Researcher: The target is a bacterial DM2 domain-containing protein: MAEKKASGGARGGIAKPVTPSPELAAVVGNGPLPRSEIVSKMWEHIKKNNLQNPANKREILADDKLKPIFGGDKATMFELNKHIAKHVK

The starting nanobody, numbered sequentially along its chain, is: EVQLVESGGGVVQPGGSLRLSCAASGFDFYIIAVYWYRQAAGIERELIASIDDLDDADYVDSVKGRFTISRDNSENTMYLQMNSLRAEDTGLYYCTALVIVDVGDYFDAKEYWGQGTLVTVSS

Backbone model:
Amino acid sequence: MAEKKASGGARGGIAKPVTPSPELAAVVGNGPLPRSEIVSKMWEHIKKNNLQNPANKREILADDKLKPIFGGDKATMFELNKHIAKHVK
Amino acid sequence: EVQLVESGGGVVQPGGSLRLSCAASGFDFYIIAVYWYRQAAGIERELIASIDDLDDADYVDSVKGRFTISRDNSENTMYLQMNSLRAEDTGLYYCTALVIVDVGDYFDAKEYWGQGTLVTVSS
Repeated sequence: MAEKKASGGARGGIAKPVTPSPELAAVVGNGPLPRSEIVSKMWEHIKKNNLQNPANKREILADDKLKPIFGGDKATMFELNKHIAKHVK
Repeated sequence: EVQLVESGGGVVQPGGSLRLSCAASGFDFYIIAVYWYRQAAGIERELIASIDDLDDADYVDSVKGRFTISRDNSENTMYLQMNSLRAEDTGLYYCTALVIVDVGDYFDAKEYWGQGTLVTVSS
């Protein structure tokens, strides 16, 4: 059986799991997990809770869990990875 | 929906260079990250390089210093410059992307894959 290490399971930075801050973990889990999975889990939360602004779908209105991550009441979808980057190590 | 199309593959001698392209097209989307995978015959697909929308690029050790990932936001095109190619670099190269895309009522995060472009390194 082929080991997953020679493929997409490599740990050298690209798929390196990161550890969310406590604030981010409340939405995406404690990790460690890949940044791509963090983005996907954030979007699941946004969809489930109907957090896209109906007047502007590109704008996300923060609920109590997202406020500490965004540092405010809203963020655009273009800012999402910037906010995530501040909440992982 | 979003389409990814790879190009630039071909046959090259060891020590040679190729530049792969990955062109994204669609309506009302934003690319969060791009990944290049390669797959040699009979082996599982290997993630080799990535770049995100913050220009944070990463590589697996086997390609560091030889491959460079980059992007051109004005053309929605991502590149993999491959230098000092070796026989073990032979394989099918795929680009993939994590994309925020308009699906009608809302934007959604989706992963898209290209069809692959073949790189053969042989004398």

Modeller: All structures and binding effects here are computed predictions, not laboratory measurements.

Researcher: Where does the binder's I100F variant stand relative to the starting design?

Modeller: Ahead in predicted binding, so it becomes the running best. In CDR3, both isoleucine and phenylalanine rest against target W43 and M77. The partners are unchanged, so the larger aromatic ring presumably fits this hydrophobic surface better.

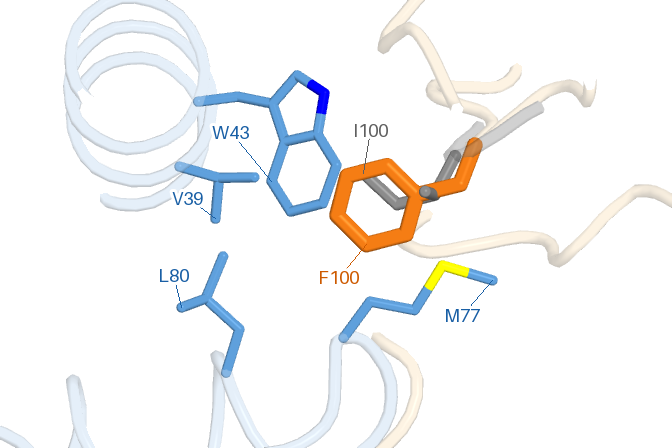
I100F beside target V39, W43, M77 and L80, with the old side chain gray, the new one orange and target residues blue. Throughout, dashed lines are the polar contacts of just the one model drawn; the description keeps to bonds found in a majority of the models.

Researcher: True or false: with L54D added, the binder no longer binds as well as the running best.

Modeller: True, it is predicted to bind less well. This CDR2 leucine lies against target N81 and K82. Aspartate keeps K82 and forms a salt bridge with it, but both it and binder D53 lose their packing against N81. The charge pair, and a new contact between binder V60 and target G12, apparently cannot compensate.

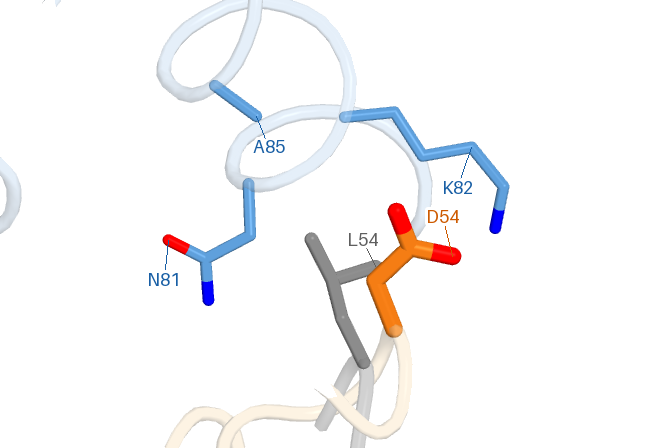
L54D with target N81, K82 and A85.

Researcher: Would Y30H likely compromise the binder's hold?

Modeller: Yes, the modelled hold weakens. Histidine still meets target F78, as the CDR1 tyrosine does, but the binder shifts position. A smaller, more polar ring may be a poorer partner for phenylalanine.

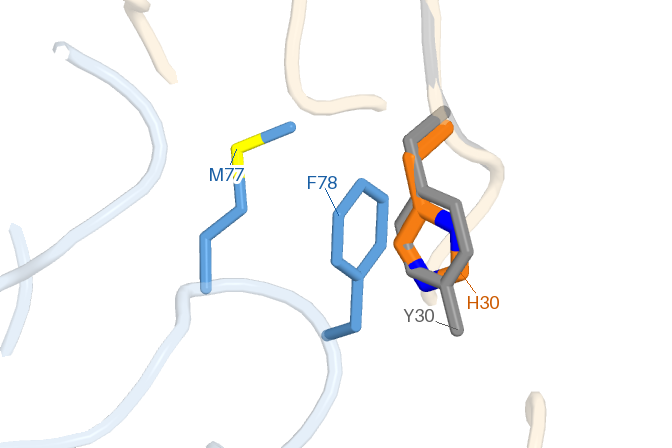
Y30H near target M77 and F78.

Researcher: Would F107N make the binder better?

Modeller: Probably not; the prediction is far worse. F107, in CDR3, nestles against target K57, R58 and M77, and its backbone hydrogen-bonds to target W43. With asparagine, no reliable binding arrangement emerges, plausibly because a small amide cannot replace that broad nonpolar surface.

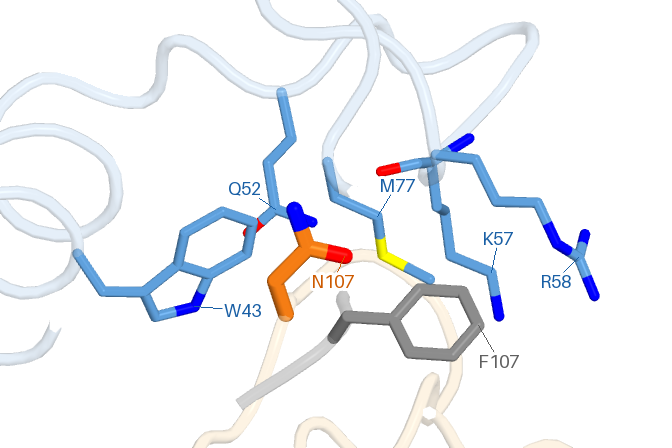
F107N laid onto the earlier pose, with target W43, K57, R58 and M77.

Researcher: Does the G104Y/Y106V variant bind more tightly than the running best?

Modeller: No; predicted binding is far weaker, and the binder cannot be placed with confidence. Beforehand, the backbone of CDR3's G104 hydrogen-bonds to target K57, while Y106 only grazes target K47, Q52 and K57. Glycine may permit a turn that tyrosine resists, but the two substitutions' effects cannot be separated.

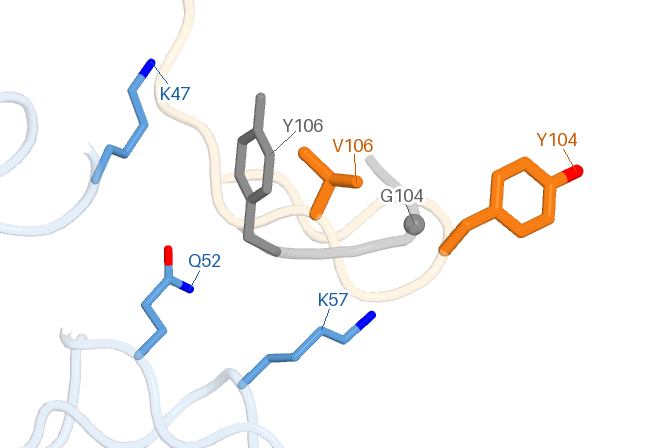
G104Y/Y106V laid onto the earlier pose, with target K47, Q52 and K57.

Researcher: In short, what is the expected effect of Y30R?

Modeller: It is expected to diminish binding greatly. Arginine keeps tyrosine's contact with target F78, and binder D58 even gains hydrogen bonds to the backbone of target A15 and K16. The contacts do not explain the drop, though a flexible, charged side chain may suit F78 poorly.

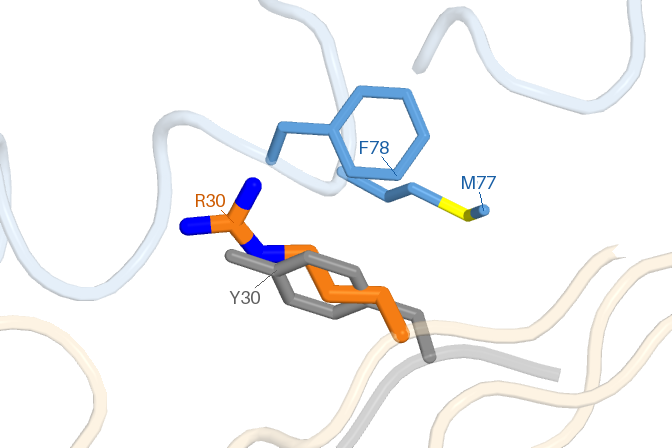
Y30R near target M77 and F78.

Researcher: Where does D53Q stand relative to the running best?

Modeller: Far behind in the predictions. D53, in CDR2, hydrogen-bonds to target N81, whereas the glutamine variant has no dependable placement. Glutamine can also form hydrogen bonds, so aspartate's shorter reach or negative charge probably matters.

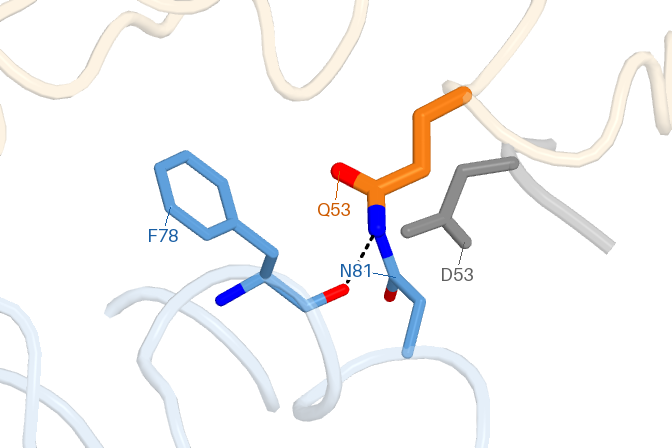
D53Q with target F78 and N81.

Researcher: True or false: Y30I/S50I binds less well than the running best.

Modeller: True, and by a large computed margin. I30 touches target M77 as well as F78, CDR2's I50 presses on target I14 where serine only brushes it, and binder F100 reaches target L80. These added contacts do not explain the loss. Removing tyrosine may be costly again, but S50I could contribute.

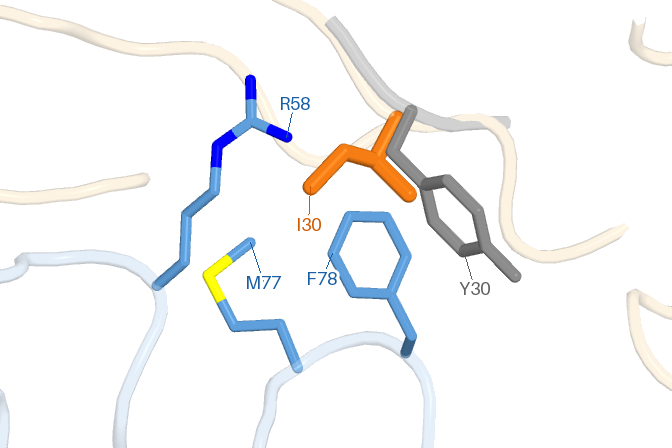
Y30I with target R58, M77 and F78.

Researcher: Would D108V likely compromise the hold on the target?

Modeller: Yes, severely, according to the prediction. In CDR3, D108 lies against target K47 and forms a salt bridge with it. Valine only skims target W43 and K47, suggesting that the lost charge pairing is important.

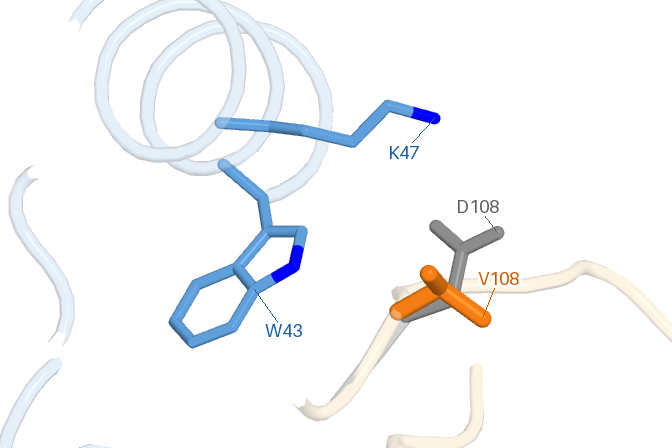
D108V beside target W43 and K47.

Researcher: Would D53L/F107M make the binder better?

Modeller: Probably not; it is modelled as far worse, with no trustworthy bound arrangement. Leucine cannot reproduce D53's hydrogen bond to target N81, and methionine lacks the flat ring that meets target K57, R58 and M77. Either or both could be responsible.

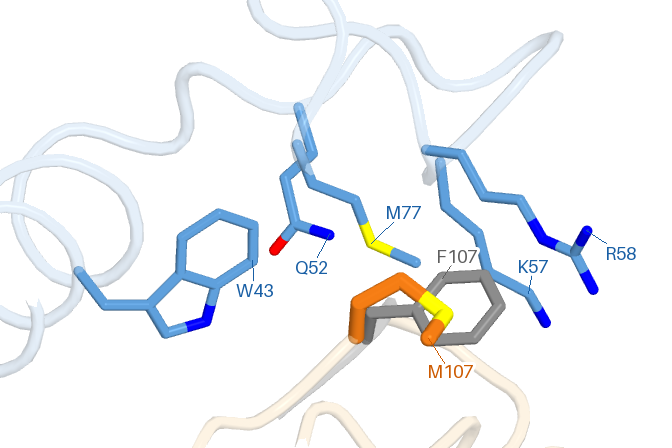
F107M among target W43, K57, R58 and M77.

Researcher: Does F107Q bind more tightly than the running best?

Modeller: No; computed binding is much weaker. Phenylalanine's packing against target K57, R58 and M77 gives way to an uncertain placement. Glutamine is longer than asparagine, but extra reach does not seem to rescue a polar amide here.

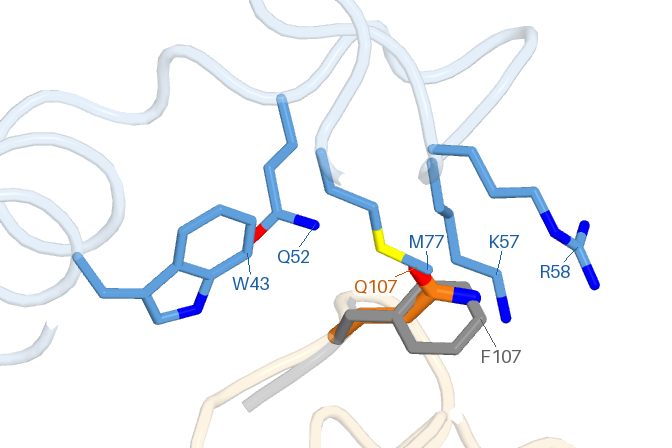
F107Q laid onto the earlier pose, with target W43, K57, R58 and M77.

Researcher: What is the expected effect of Y59S/Y106S?

Modeller: Essentially none is expected, so I100F alone remains the running best. Position 59 in CDR2 gives up faint contacts with target G13 and I14, while S106 replaces tyrosine's glancing contacts with a hydrogen bond to target Q52. The binder shifts: its A33, Y35 and D52 meet target I14 in place of its L47, and its D108 loses packing against target K47. Neither tyrosine appears essential, although gains and losses may cancel.

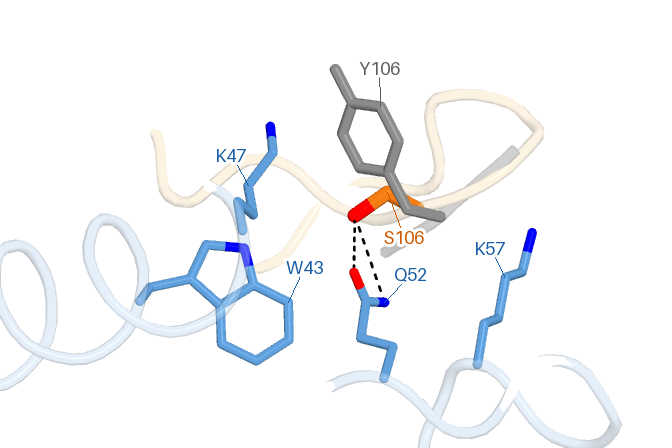
Y106S with target W43, K47, Q52 and K57.

Researcher: Where does I32V/E111T stand relative to the running best?

Modeller: Ahead in predicted binding, so both substitutions join I100F in the running best. In CDR1, valine keeps isoleucine's contact with target V39, and binder F100 now reaches V39 too. Position 111 in CDR3 has no lasting target contact before or after. The smaller valine might give F100 room to settle, but an indirect effect of E111T is also possible.

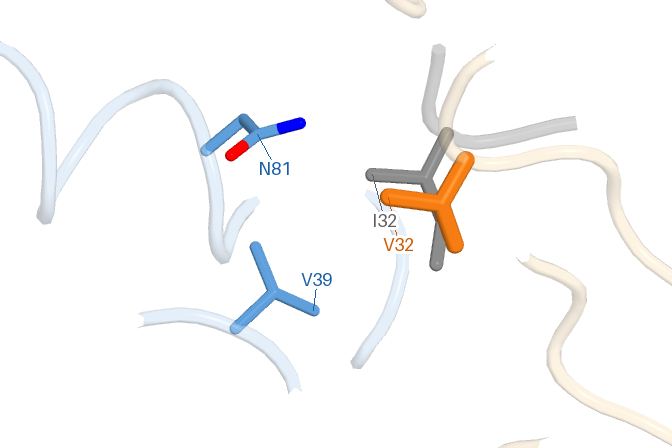
I32V near target V39 and N81.

Researcher: True or false: adding F107L leaves binding weaker than in this running best.

Modeller: True, far weaker as modelled. Leucine retains the backbone hydrogen bond to target W43 and the contacts with K57, R58 and M77. However, the binder moves: its Y30 gains target M77, while its D53 and L54 lose packing against target N81 and K82, respectively. The ring may help align the wider interface.

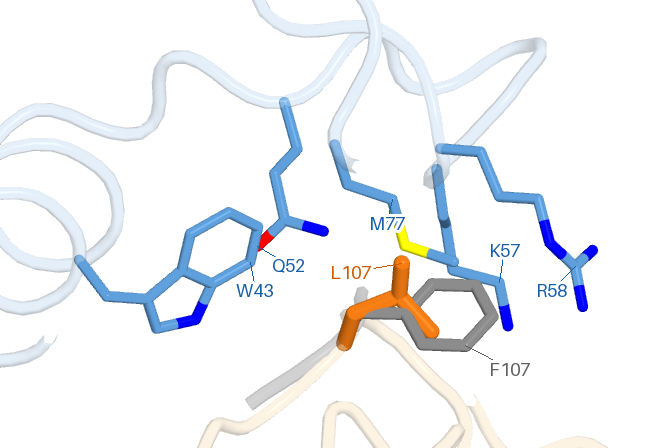
F107L among target W43, K57, R58 and M77.

Researcher: Would F107Y likely compromise the hold?

Modeller: Unlikely; the predicted hold is about the same, and the running best keeps F107. Tyrosine preserves phenylalanine's contacts and adds a hydrogen bond to target R58, while binder S50 loses its contact with target I14. The aromatic ring seems to be what counts, with no net benefit from the hydroxyl.

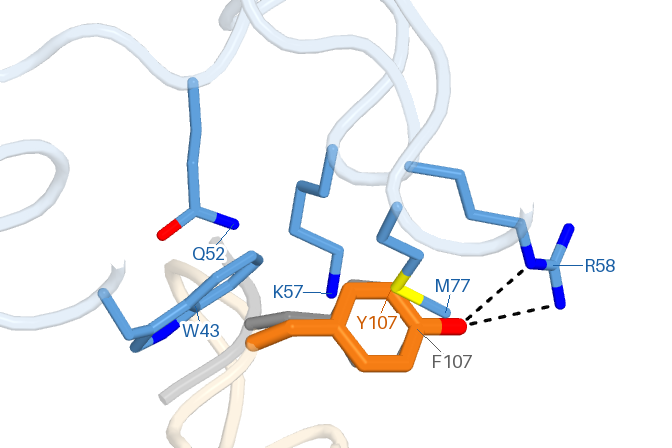
F107Y among target W43, K57, R58 and M77.

Researcher: Would D53K/D102Y make the binder better?

Modeller: Probably not; it looks far worse in the prediction, which gives no convincing complex. D53K reverses the charge of a residue that hydrogen-bonds to target N81, and D102Y removes a CDR3 salt bridge to target K57. Both are plausible causes, and their shares are unknown.

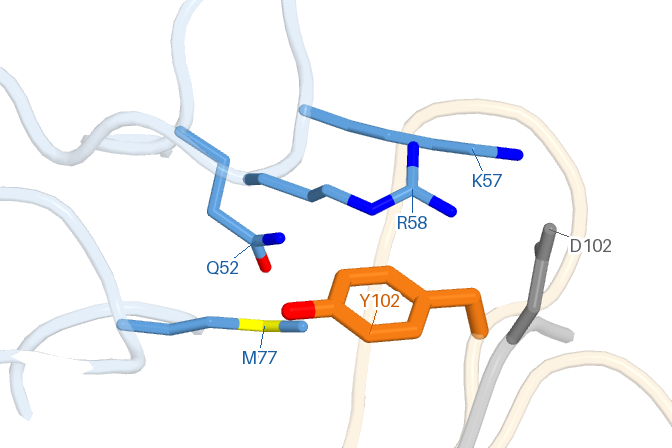
D102Y laid onto the earlier pose, with target Q52, K57, R58 and M77.

Researcher: Which design is best overall?

Modeller: I32V/I100F/E111T, which has a confidently modelled interface and is predicted to bind better than the start: EVQLVESGGGVVQPGGSLRLSCAASGFDFYIVAVYWYRQAAGIERELIASIDDLDDADYVDSVKGRFTISRDNSENTMYLQMNSLRAEDTGLYYCTALVFVDVGDYFDAKTYWGQGTLVTVSS

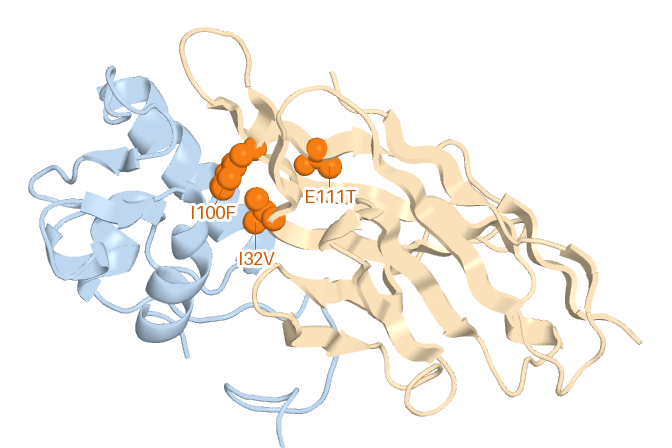
The final complex, with the target pale blue, the binder pale orange and side chains that differ from the start as orange spheres.

Researcher: What does this target want from a binder?

Modeller: The predictions favor aromatic rings at three binder positions: phenylalanine at 100 against target V39, W43 and M77, phenylalanine or tyrosine at 107 against target K57, R58 and M77, and tyrosine at 30 against target F78. Around them, they favor binder D53 and L54 at target N81 and K82, and binder D108 paired with target K47. Keeping binder D102 and G104 beside target K57 looks prudent, and V32 with T111 looks helpful, though that evidence comes only from paired substitutions. Binder positions 59 and 106 appear more forgiving.

The predictions argue against replacing those rings with amide, aliphatic or basic side chains, removing the acids at 53 and 108, or trading L54's packing for a salt bridge. On this surface, the fit of the existing contacts seems to matter more than adding new ones.